Researcher: The target is a DUF1491 domain-containing protein from Hyphomonadaceae: MPTQIWVEALIRRAQLAGAAGFVVHAGDAARGDVVIKVADLSGGARVYVPRTGMDGCRRFAALDAQGVGPDEASADDYFNRARQRDADVWLVEIEDPQGRHFLTEPVEP

The starting nanobody, numbered sequentially along its chain, is: QVQLVETGGGLVQPGGSLRLSCAASGFTFKNGYSGWARQVPGKGLEWVSYIGHDGTTFYQDSVKGRFTISRDNAKSTVYLQMNSLKPEDTAVYYCATSQIEGDRERASASWGQGTQVTVSS

Structure prediction before any mutation:
């Protein structure tokens, strides 16, 4: 699945649930990596990145243990570093007061 | 402005067939994808099928061999032929078009309003 198509479904899924979603930076349409920020609109945020699970299937992991979040400023700093390191990365923001990420892949705790 | 109109939804018995149509206006297919996603009640939106400007197709595993996506460029229309329908195919089906633009600013899809497909005895 091209990265752009996957990102657009994520954003639409959020919108249909009453949240908001935005592409902050569009990366490579076919093969770009993804970084997802979920902002709770109360100063909190979490960042999710893809991981390969032990079964070879894609999962997502929150970067809480790496000191990214729970404040939005640390999440934004991570976004800026990720963009500088990889111009092909997709940076996606979900805004939801309940902090929902709307990912369909398994998310590691 | 891109406008998408879905037609062809309805009520059908298991094993039946439907053909969904998505007519696009204000849009020219170039470097992009067109297709169908569905919102299953109580579940998230998922891609069902899409077709690229180069004719490359994708089908979700649960619909492979039963559904066929096609495109008529002269009519700016995308079709989804749905055969051997099952109750689990019941959903609102949304047409989407996506363009790949070179500026890398806000990329977004255009989405239709949705058409209900109900597969029930």
């Amino acid at each position: 699945m091209p990265t752009q198509i996957w990102v657009e479904a994520l954003i639409r899924r959020a919108q249909l649930a009453g949240a908001a979603g935005f592409v902050v930076h569009a990366g490579d349409a076919a093969r770009g990596d993804v970084v997802i920020k979920v902002a709770d609109l109360s100063g909190g945020a979490r960042v999710y990145v893809p991981r390969t699970g032990m079964d070879g299937c894609r999962r997502f992991a929150a970067l809480d243990a790496q000191g990214v979040g729970p404040d939005e400023a640390s999440a934004d700093d991570y976004f800026n570093r990720a963009r500088q390191r990889d111009a092909d990365v997709w940076l996606v923001e979900i805004e939801d007061p309940q902090g929902r990420h709307f990912l369909t892949e398994p998310v590691e705790p | 402005q891109v406008q998408l109109v879905e037609t062809g939804g309805g009520l059908v018995q298991p094993g039946g067939s439907l053909r969904l149509s998505c007519a696009a206006s204000g849009f020219t297919f170039k470097n992009g994808y067109s297709g169908w996603a569905r919102q299953v009640p109580g579940k998230g939106l998922e891609w069902v099928s899409y077709i690229g400007h180069d004719g490359t197709t994708f089908y979700q595993d649960s619909v492979k061999g039963r559904f066929t996506i096609s495109r008529d460029n002269a009519k700016s229309t995308v079709y989804l032929q749905m055969n051997s329908l099952k109750p689990e195919d019941t959903a609102v089906y949304y047409c989407a078009t996506s363009q790949i633009e070179g500026d890398r600013e806000r990329a977004s899809a255009s989405w239709g309003q949705g058409t209900q497909v109900t597969v029930s005895s």

Modeller: All structures and binding effects here come from prediction, not laboratory measurement.

Researcher: Would R104V leave the nanobody binding any differently?

Modeller: No, essentially no differently, as predicted. In CDR3, Arg104 forms a salt bridge with target Asp88 and hydrogen-bonds to the backbones of Ala26 and Ala87. Valine only grazes Ala26, so those polar links appear dispensable. The starting design remains the parent.

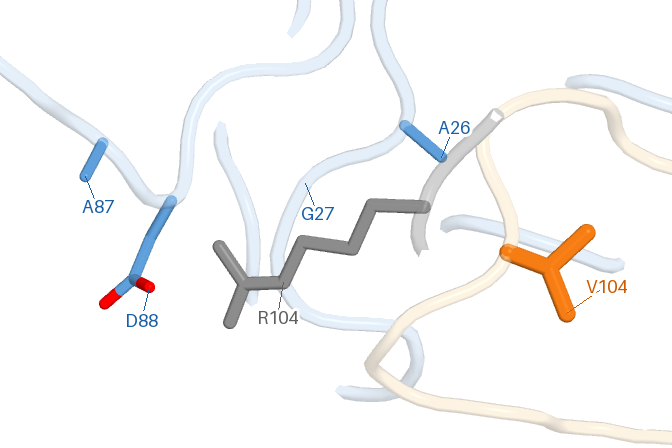
R104V beside target Ala26, Gly27, Ala87 and Asp88, with the old side chain gray, the new one orange and target residues blue. Each close-up shows one of several predicted models, with close polar atoms joined by dashes; the discussion ignores those that don't recur across predictions.

Researcher: What is the expected outcome of F58W+I100N?

Modeller: Binding likely improves, and this candidate becomes the parent. In CDR2, the larger Trp58 rests against target Met1, as phenylalanine did. In CDR3, position 100 trades packing on target Gln4 for a backbone hydrogen bond to it. Binder Gly102 also bonds to Gln4, while Ser98 loses its bonds to Gln4 and Glu8. Neither mutation can be credited alone.

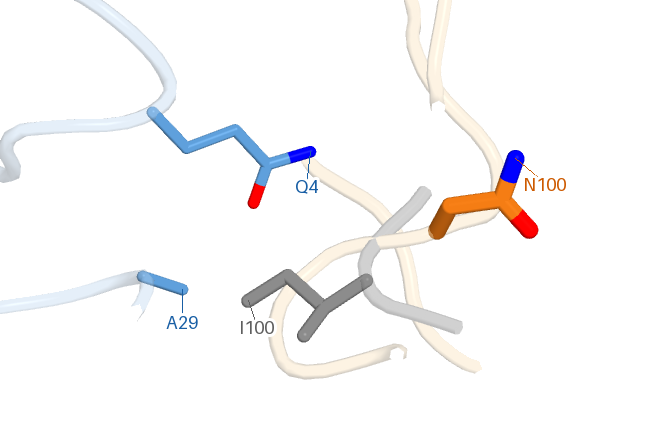
I100N with target Gln4 and Ala29.

Researcher: Tell me whether Y33N+R106Q gains or loses affinity.

Modeller: It loses much of its predicted affinity, and no reliable complex emerges. The parent's Tyr33, in CDR1, lies against the target's helical Ile5 and Glu8 and hydrogen-bonds to Glu8. Arg106, in CDR3, only brushes target Phe22 and Val23. Losing the ring is the likelier cause, though the pair cannot establish that.

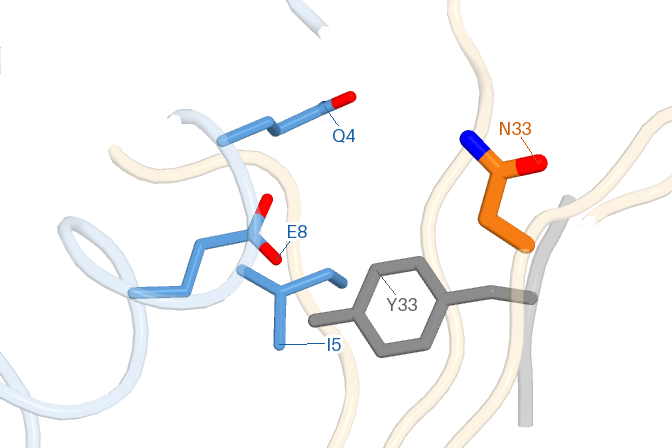
Y33N with target Gln4, Ile5 and Glu8.

Researcher: True or false: with Y33A, the nanobody no longer binds as well as the parent.

Modeller: True, predicted binding is far weaker, again without a dependable binding mode. This isolates Tyr33: a methyl group presumably can neither cover target Ile5 nor replace the hydroxyl's bond to Glu8.

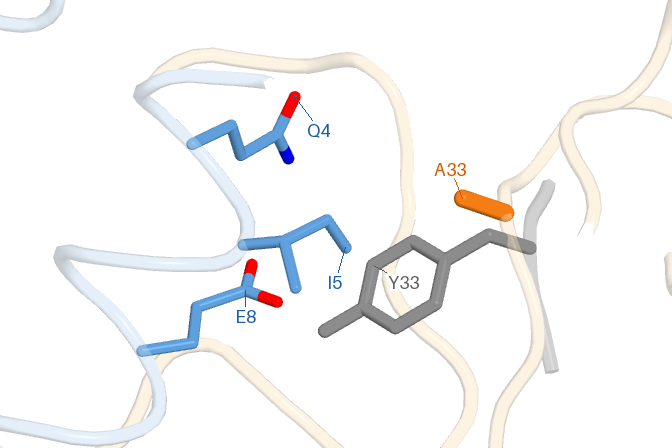
Y33A with target Gln4, Ile5 and Glu8.

Researcher: Would Y50E change binding?

Modeller: Yes, the model expects it to be far weaker and cannot place the nanobody with confidence. Tyr50, in CDR2, sits against target Pro2 and Ile5. Glutamate removes the ring and brings a charge to this nonpolar patch, probably a poor match.

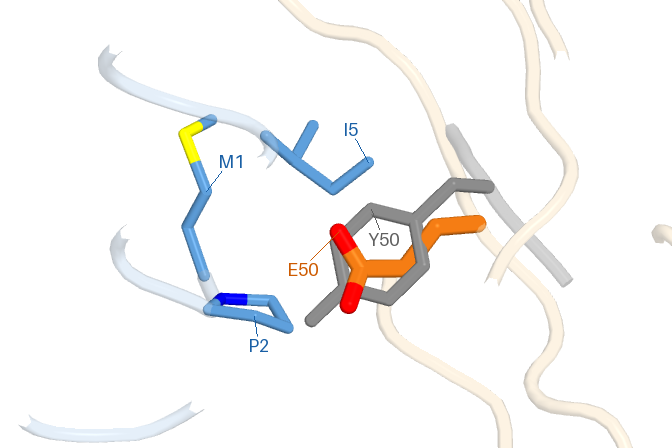
Y50E with target Met1, Pro2 and Ile5.

Researcher: What should we expect from Y50F+S98G?

Modeller: Binding is likely comparable, so the parent stays. Phe50 keeps the contacts with target Pro2 and Ile5 and reaches Met1, suggesting that the hydroxyl is optional. In CDR3, glycine gives up Ser98's faint contact with target Gln4 and Glu8, and binder Gly102 loses its bond to Gln4.

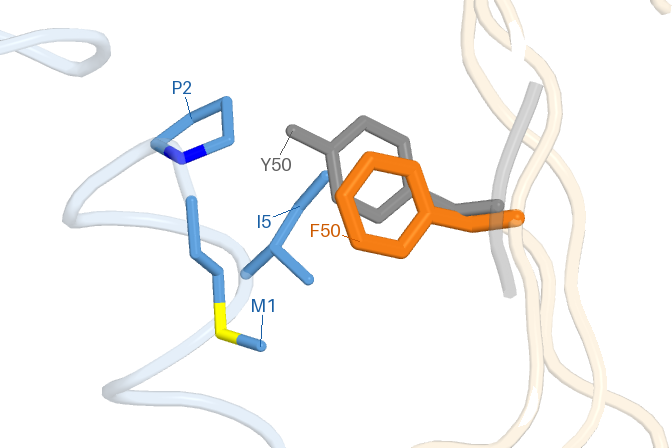
Y50F with target Met1, Pro2 and Ile5.

Researcher: Does G52F gain or lose affinity?

Modeller: It gains predicted affinity and becomes the parent. Gly52, in CDR2, makes no lasting contact, whereas phenylalanine settles against target Pro2 and Ile5. Covering more of that nonpolar patch plausibly outweighs the loss of binder Gly102's bond to Gln4.

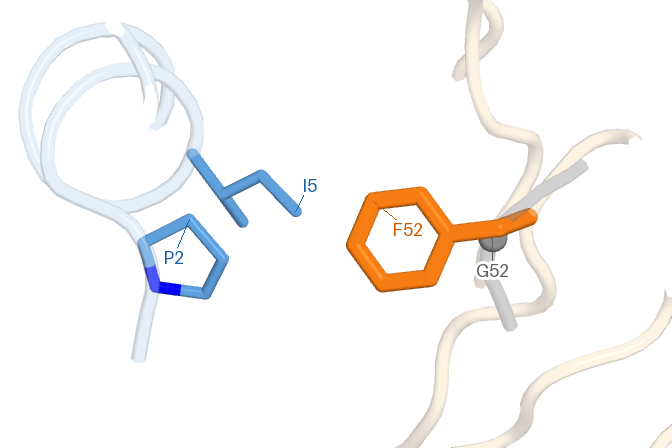
G52F with target Pro2 and Ile5.

Researcher: True or false: Y33G binds less well than this parent.

Modeller: True, in the prediction. Glycine abandons target Ile5 and Glu8, and the interface shifts. Binder Tyr50 gains a hydrogen bond to Gln4 and Trp58 reaches Pro2 and Ile5, but framework Leu45 loses target Arg13 and Leu16. The drop is smaller than with alanine, although the parents differ.

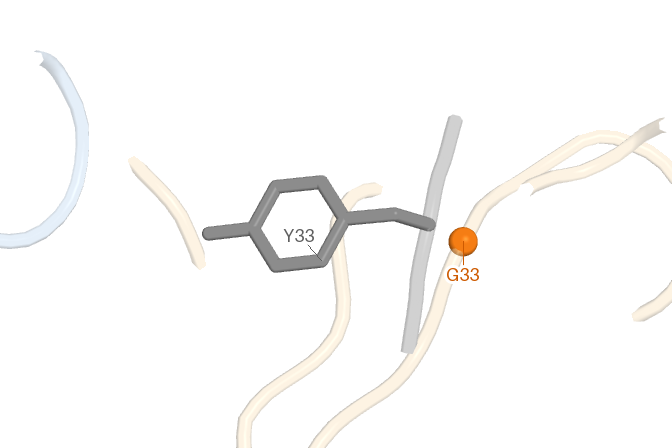
Y33G, with the parent overlaid on the new pose.

Researcher: Would W58I+E105W bind any differently?

Modeller: Yes, far more weakly by prediction, with no trustworthy pose. In the parent, Trp58 contacts target Met1, and Glu105 in CDR3 pairs backbone to backbone with Val23 on a target strand. Losing an aromatic ring at 58 or adding bulk at 105 could be responsible; this candidate cannot separate them.

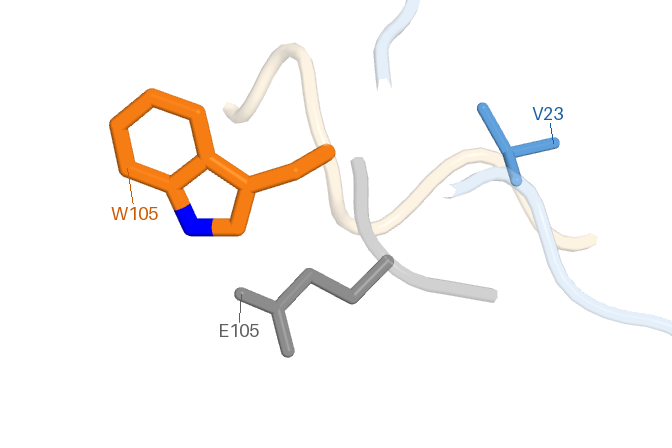
E105W near target Val23, with the candidate overlaid on the parent's pose.

Researcher: Give me the expected outcome of Y50L.

Modeller: Binding is likely impaired. Leucine retains target Ile5 but loses Pro2. Being hydrophobic seems insufficient here, perhaps because a broad ring spans both residues better.

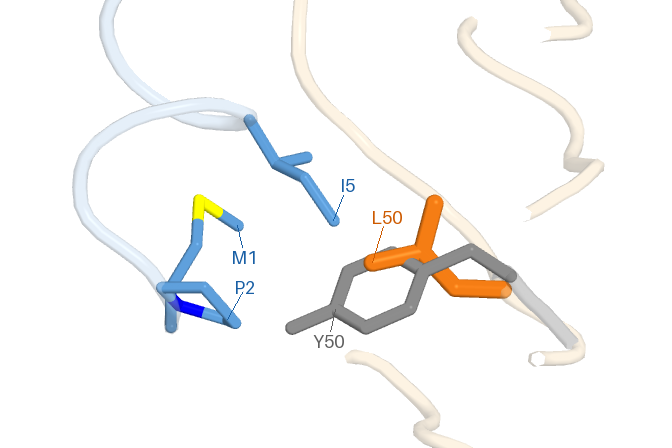
Y50L with target Met1, Pro2 and Ile5.

Researcher: Does affinity rise or fall with F52L+R104L?

Modeller: Predicted affinity rises, making this the new parent. Yet both positions make less contact: Leu52 leaves target Pro2 and only skims Ile5, and Leu104 grazes Ala26, where arginine packed. Binder Ala109 gains a backbone hydrogen bond to target Glu8, so CDR3 may sit better. The contacts explain little else, and neither mutation is isolated.

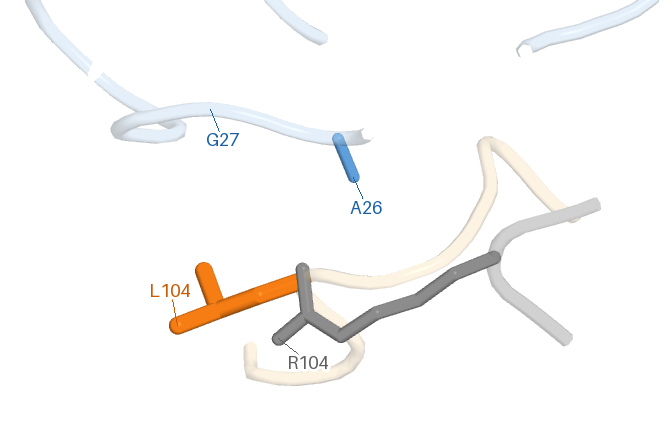
R104L near target Ala26 and Gly27, with the parent overlaid on the new pose.

Researcher: True or false: E105R weakens binding.

Modeller: False; it is predicted to bind just as well. Glu105 now only brushes target Val23, His25 and Ala26, and arginine finds no steady partner. Binder Ala107 and Ser108 lose their contacts with target Glu8 at no apparent cost. The parent stays.

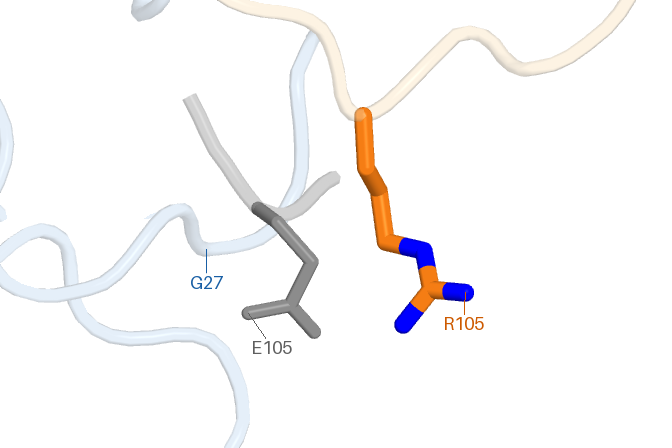
E105R near target Gly27, with the parent overlaid on the new pose.

Researcher: Would G32A make a difference?

Modeller: No, essentially none is predicted. Neither residue at this CDR1 position holds any contact with the target. Binder Ser98 regains a hydrogen bond to target Gln4, but the mutation is not kept.

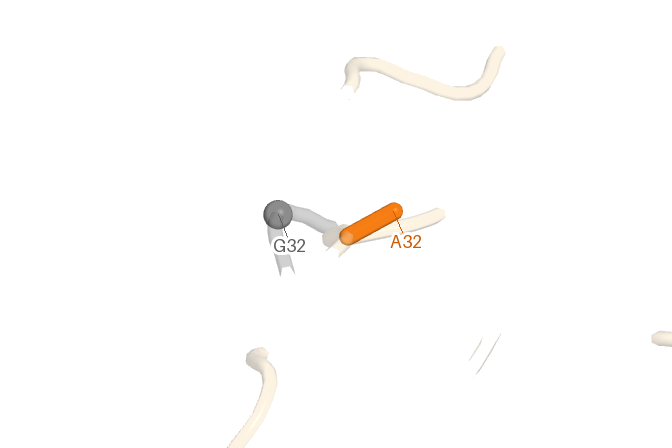
G32A in the binder's CDR1.

Researcher: What is the forecast for Y50S?

Modeller: Binding is likely greatly impaired, and the model finds no convincing arrangement. Tyr50 covers target Met1, Pro2 and Ile5 in this parent. Small, polar serine presumably cannot, and because it is uncharged, losing the ring looks damaging enough by itself.

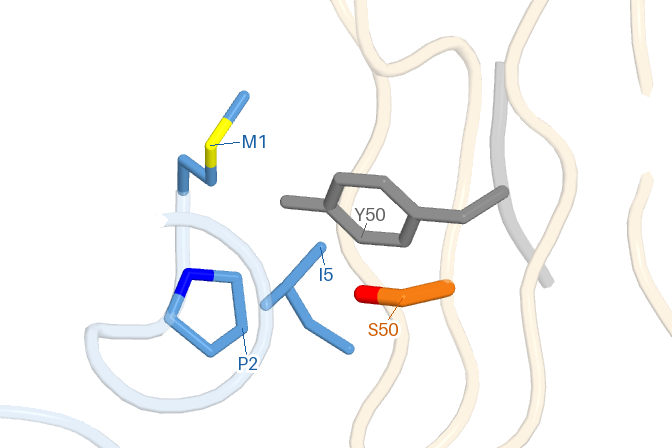
Y50S with target Met1, Pro2 and Ile5.

Researcher: Tell me whether E101D+E105R gains or loses affinity.

Modeller: Neither; predicted affinity is about unchanged. In CDR3, the shorter Asp101 drops glutamate's marginal contact with target Gln4 and Ala29. Arg105 skims target Val23 and Ala26, while binder Ala107 comes off Glu8. Both mutated positions seem peripheral, and the parent stays.

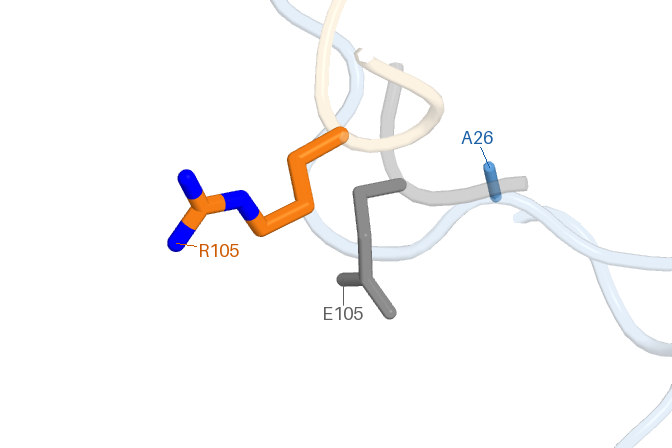
E105R with target Ala26.

Researcher: True or false: with E105G, binding falls below the parent's.

Modeller: False; modelled binding holds level. Glycine loses the light touch on target His25 but still grazes Val23 and Ala26, suggesting that the glutamate side chain contributes little.

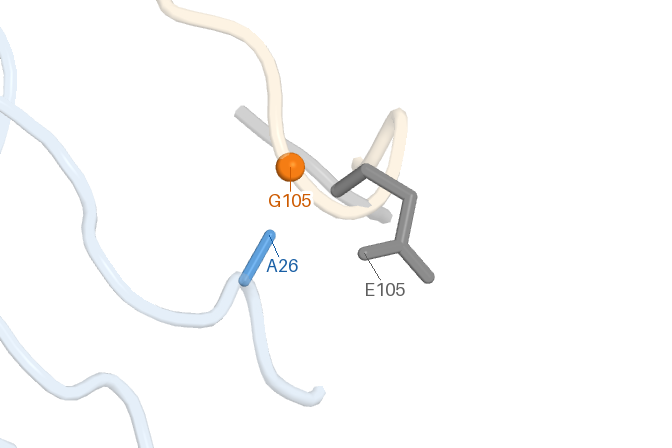
E105G with target Ala26.

Researcher: Would E105D alter binding?

Modeller: No, essentially no change is expected. Aspartate keeps the charge but has no stable target contact, and binder Ala107 again leaves target Glu8. Charge at 105 appears unimportant, and the parent stays.

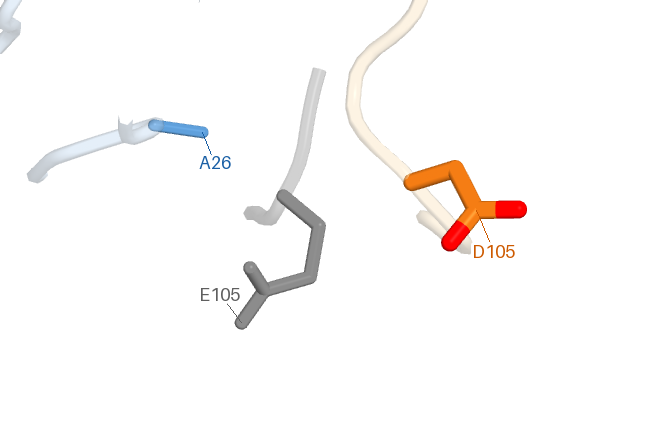
E105D with target Ala26.

Researcher: Which design is best overall?

Modeller: The one carrying G52L+F58W+I100N+R104L, with position 52 reached by way of phenylalanine. It has a confidently modelled interface and is predicted to bind far better than the start.

Its sequence is: QVQLVETGGGLVQPGGSLRLSCAASGFTFKNGYSGWARQVPGKGLEWVSYILHDGTTWYQDSVKGRFTISRDNAKSTVYLQMNSLKPEDTAVYYCATSQNEGDLERASASWGQGTQVTVSS

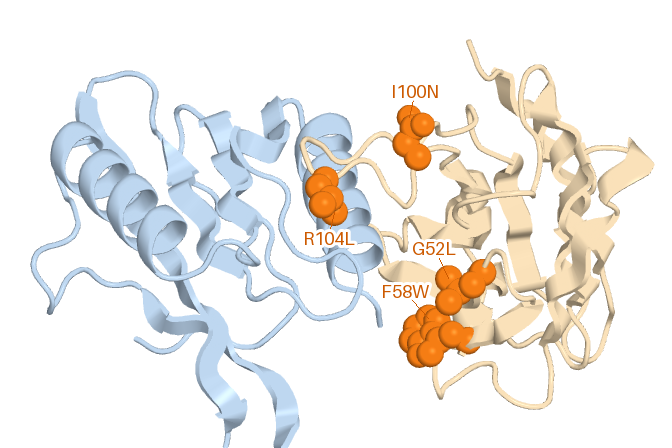
The final complex, with the target pale blue, the binder pale orange and side chains that differ from the start as orange spheres.

Researcher: What does this target want from a binder?

Modeller: The predictions favor aromatic cover over its nonpolar Met1, Pro2 and Ile5. That means tyrosine at binder position 33, which also hydrogen-bonds to target Glu8, and tyrosine or phenylalanine at 50. Trp47 and Trp58 complete the cover. A hydrophobic residue at 52 features in improved designs, though Leu52 makes little direct contact.

Along the target's helical surface, framework Leu45, Tyr94 and Trp111 pack against the patch of Arg12, Arg13 and Leu16; like Trp47, they are untested by mutation. CDR3 residues 107 to 109 hold target Glu8, largely through backbone hydrogen bonds, and Arg106 rests on Val23.

Binder position 104 does not appear to need its salt bridge, and 105 accepts either charge or glycine. The predictions argue against shrinking Tyr33, putting a nonaromatic residue at 50, or combining isoleucine at 58 with tryptophan at 105.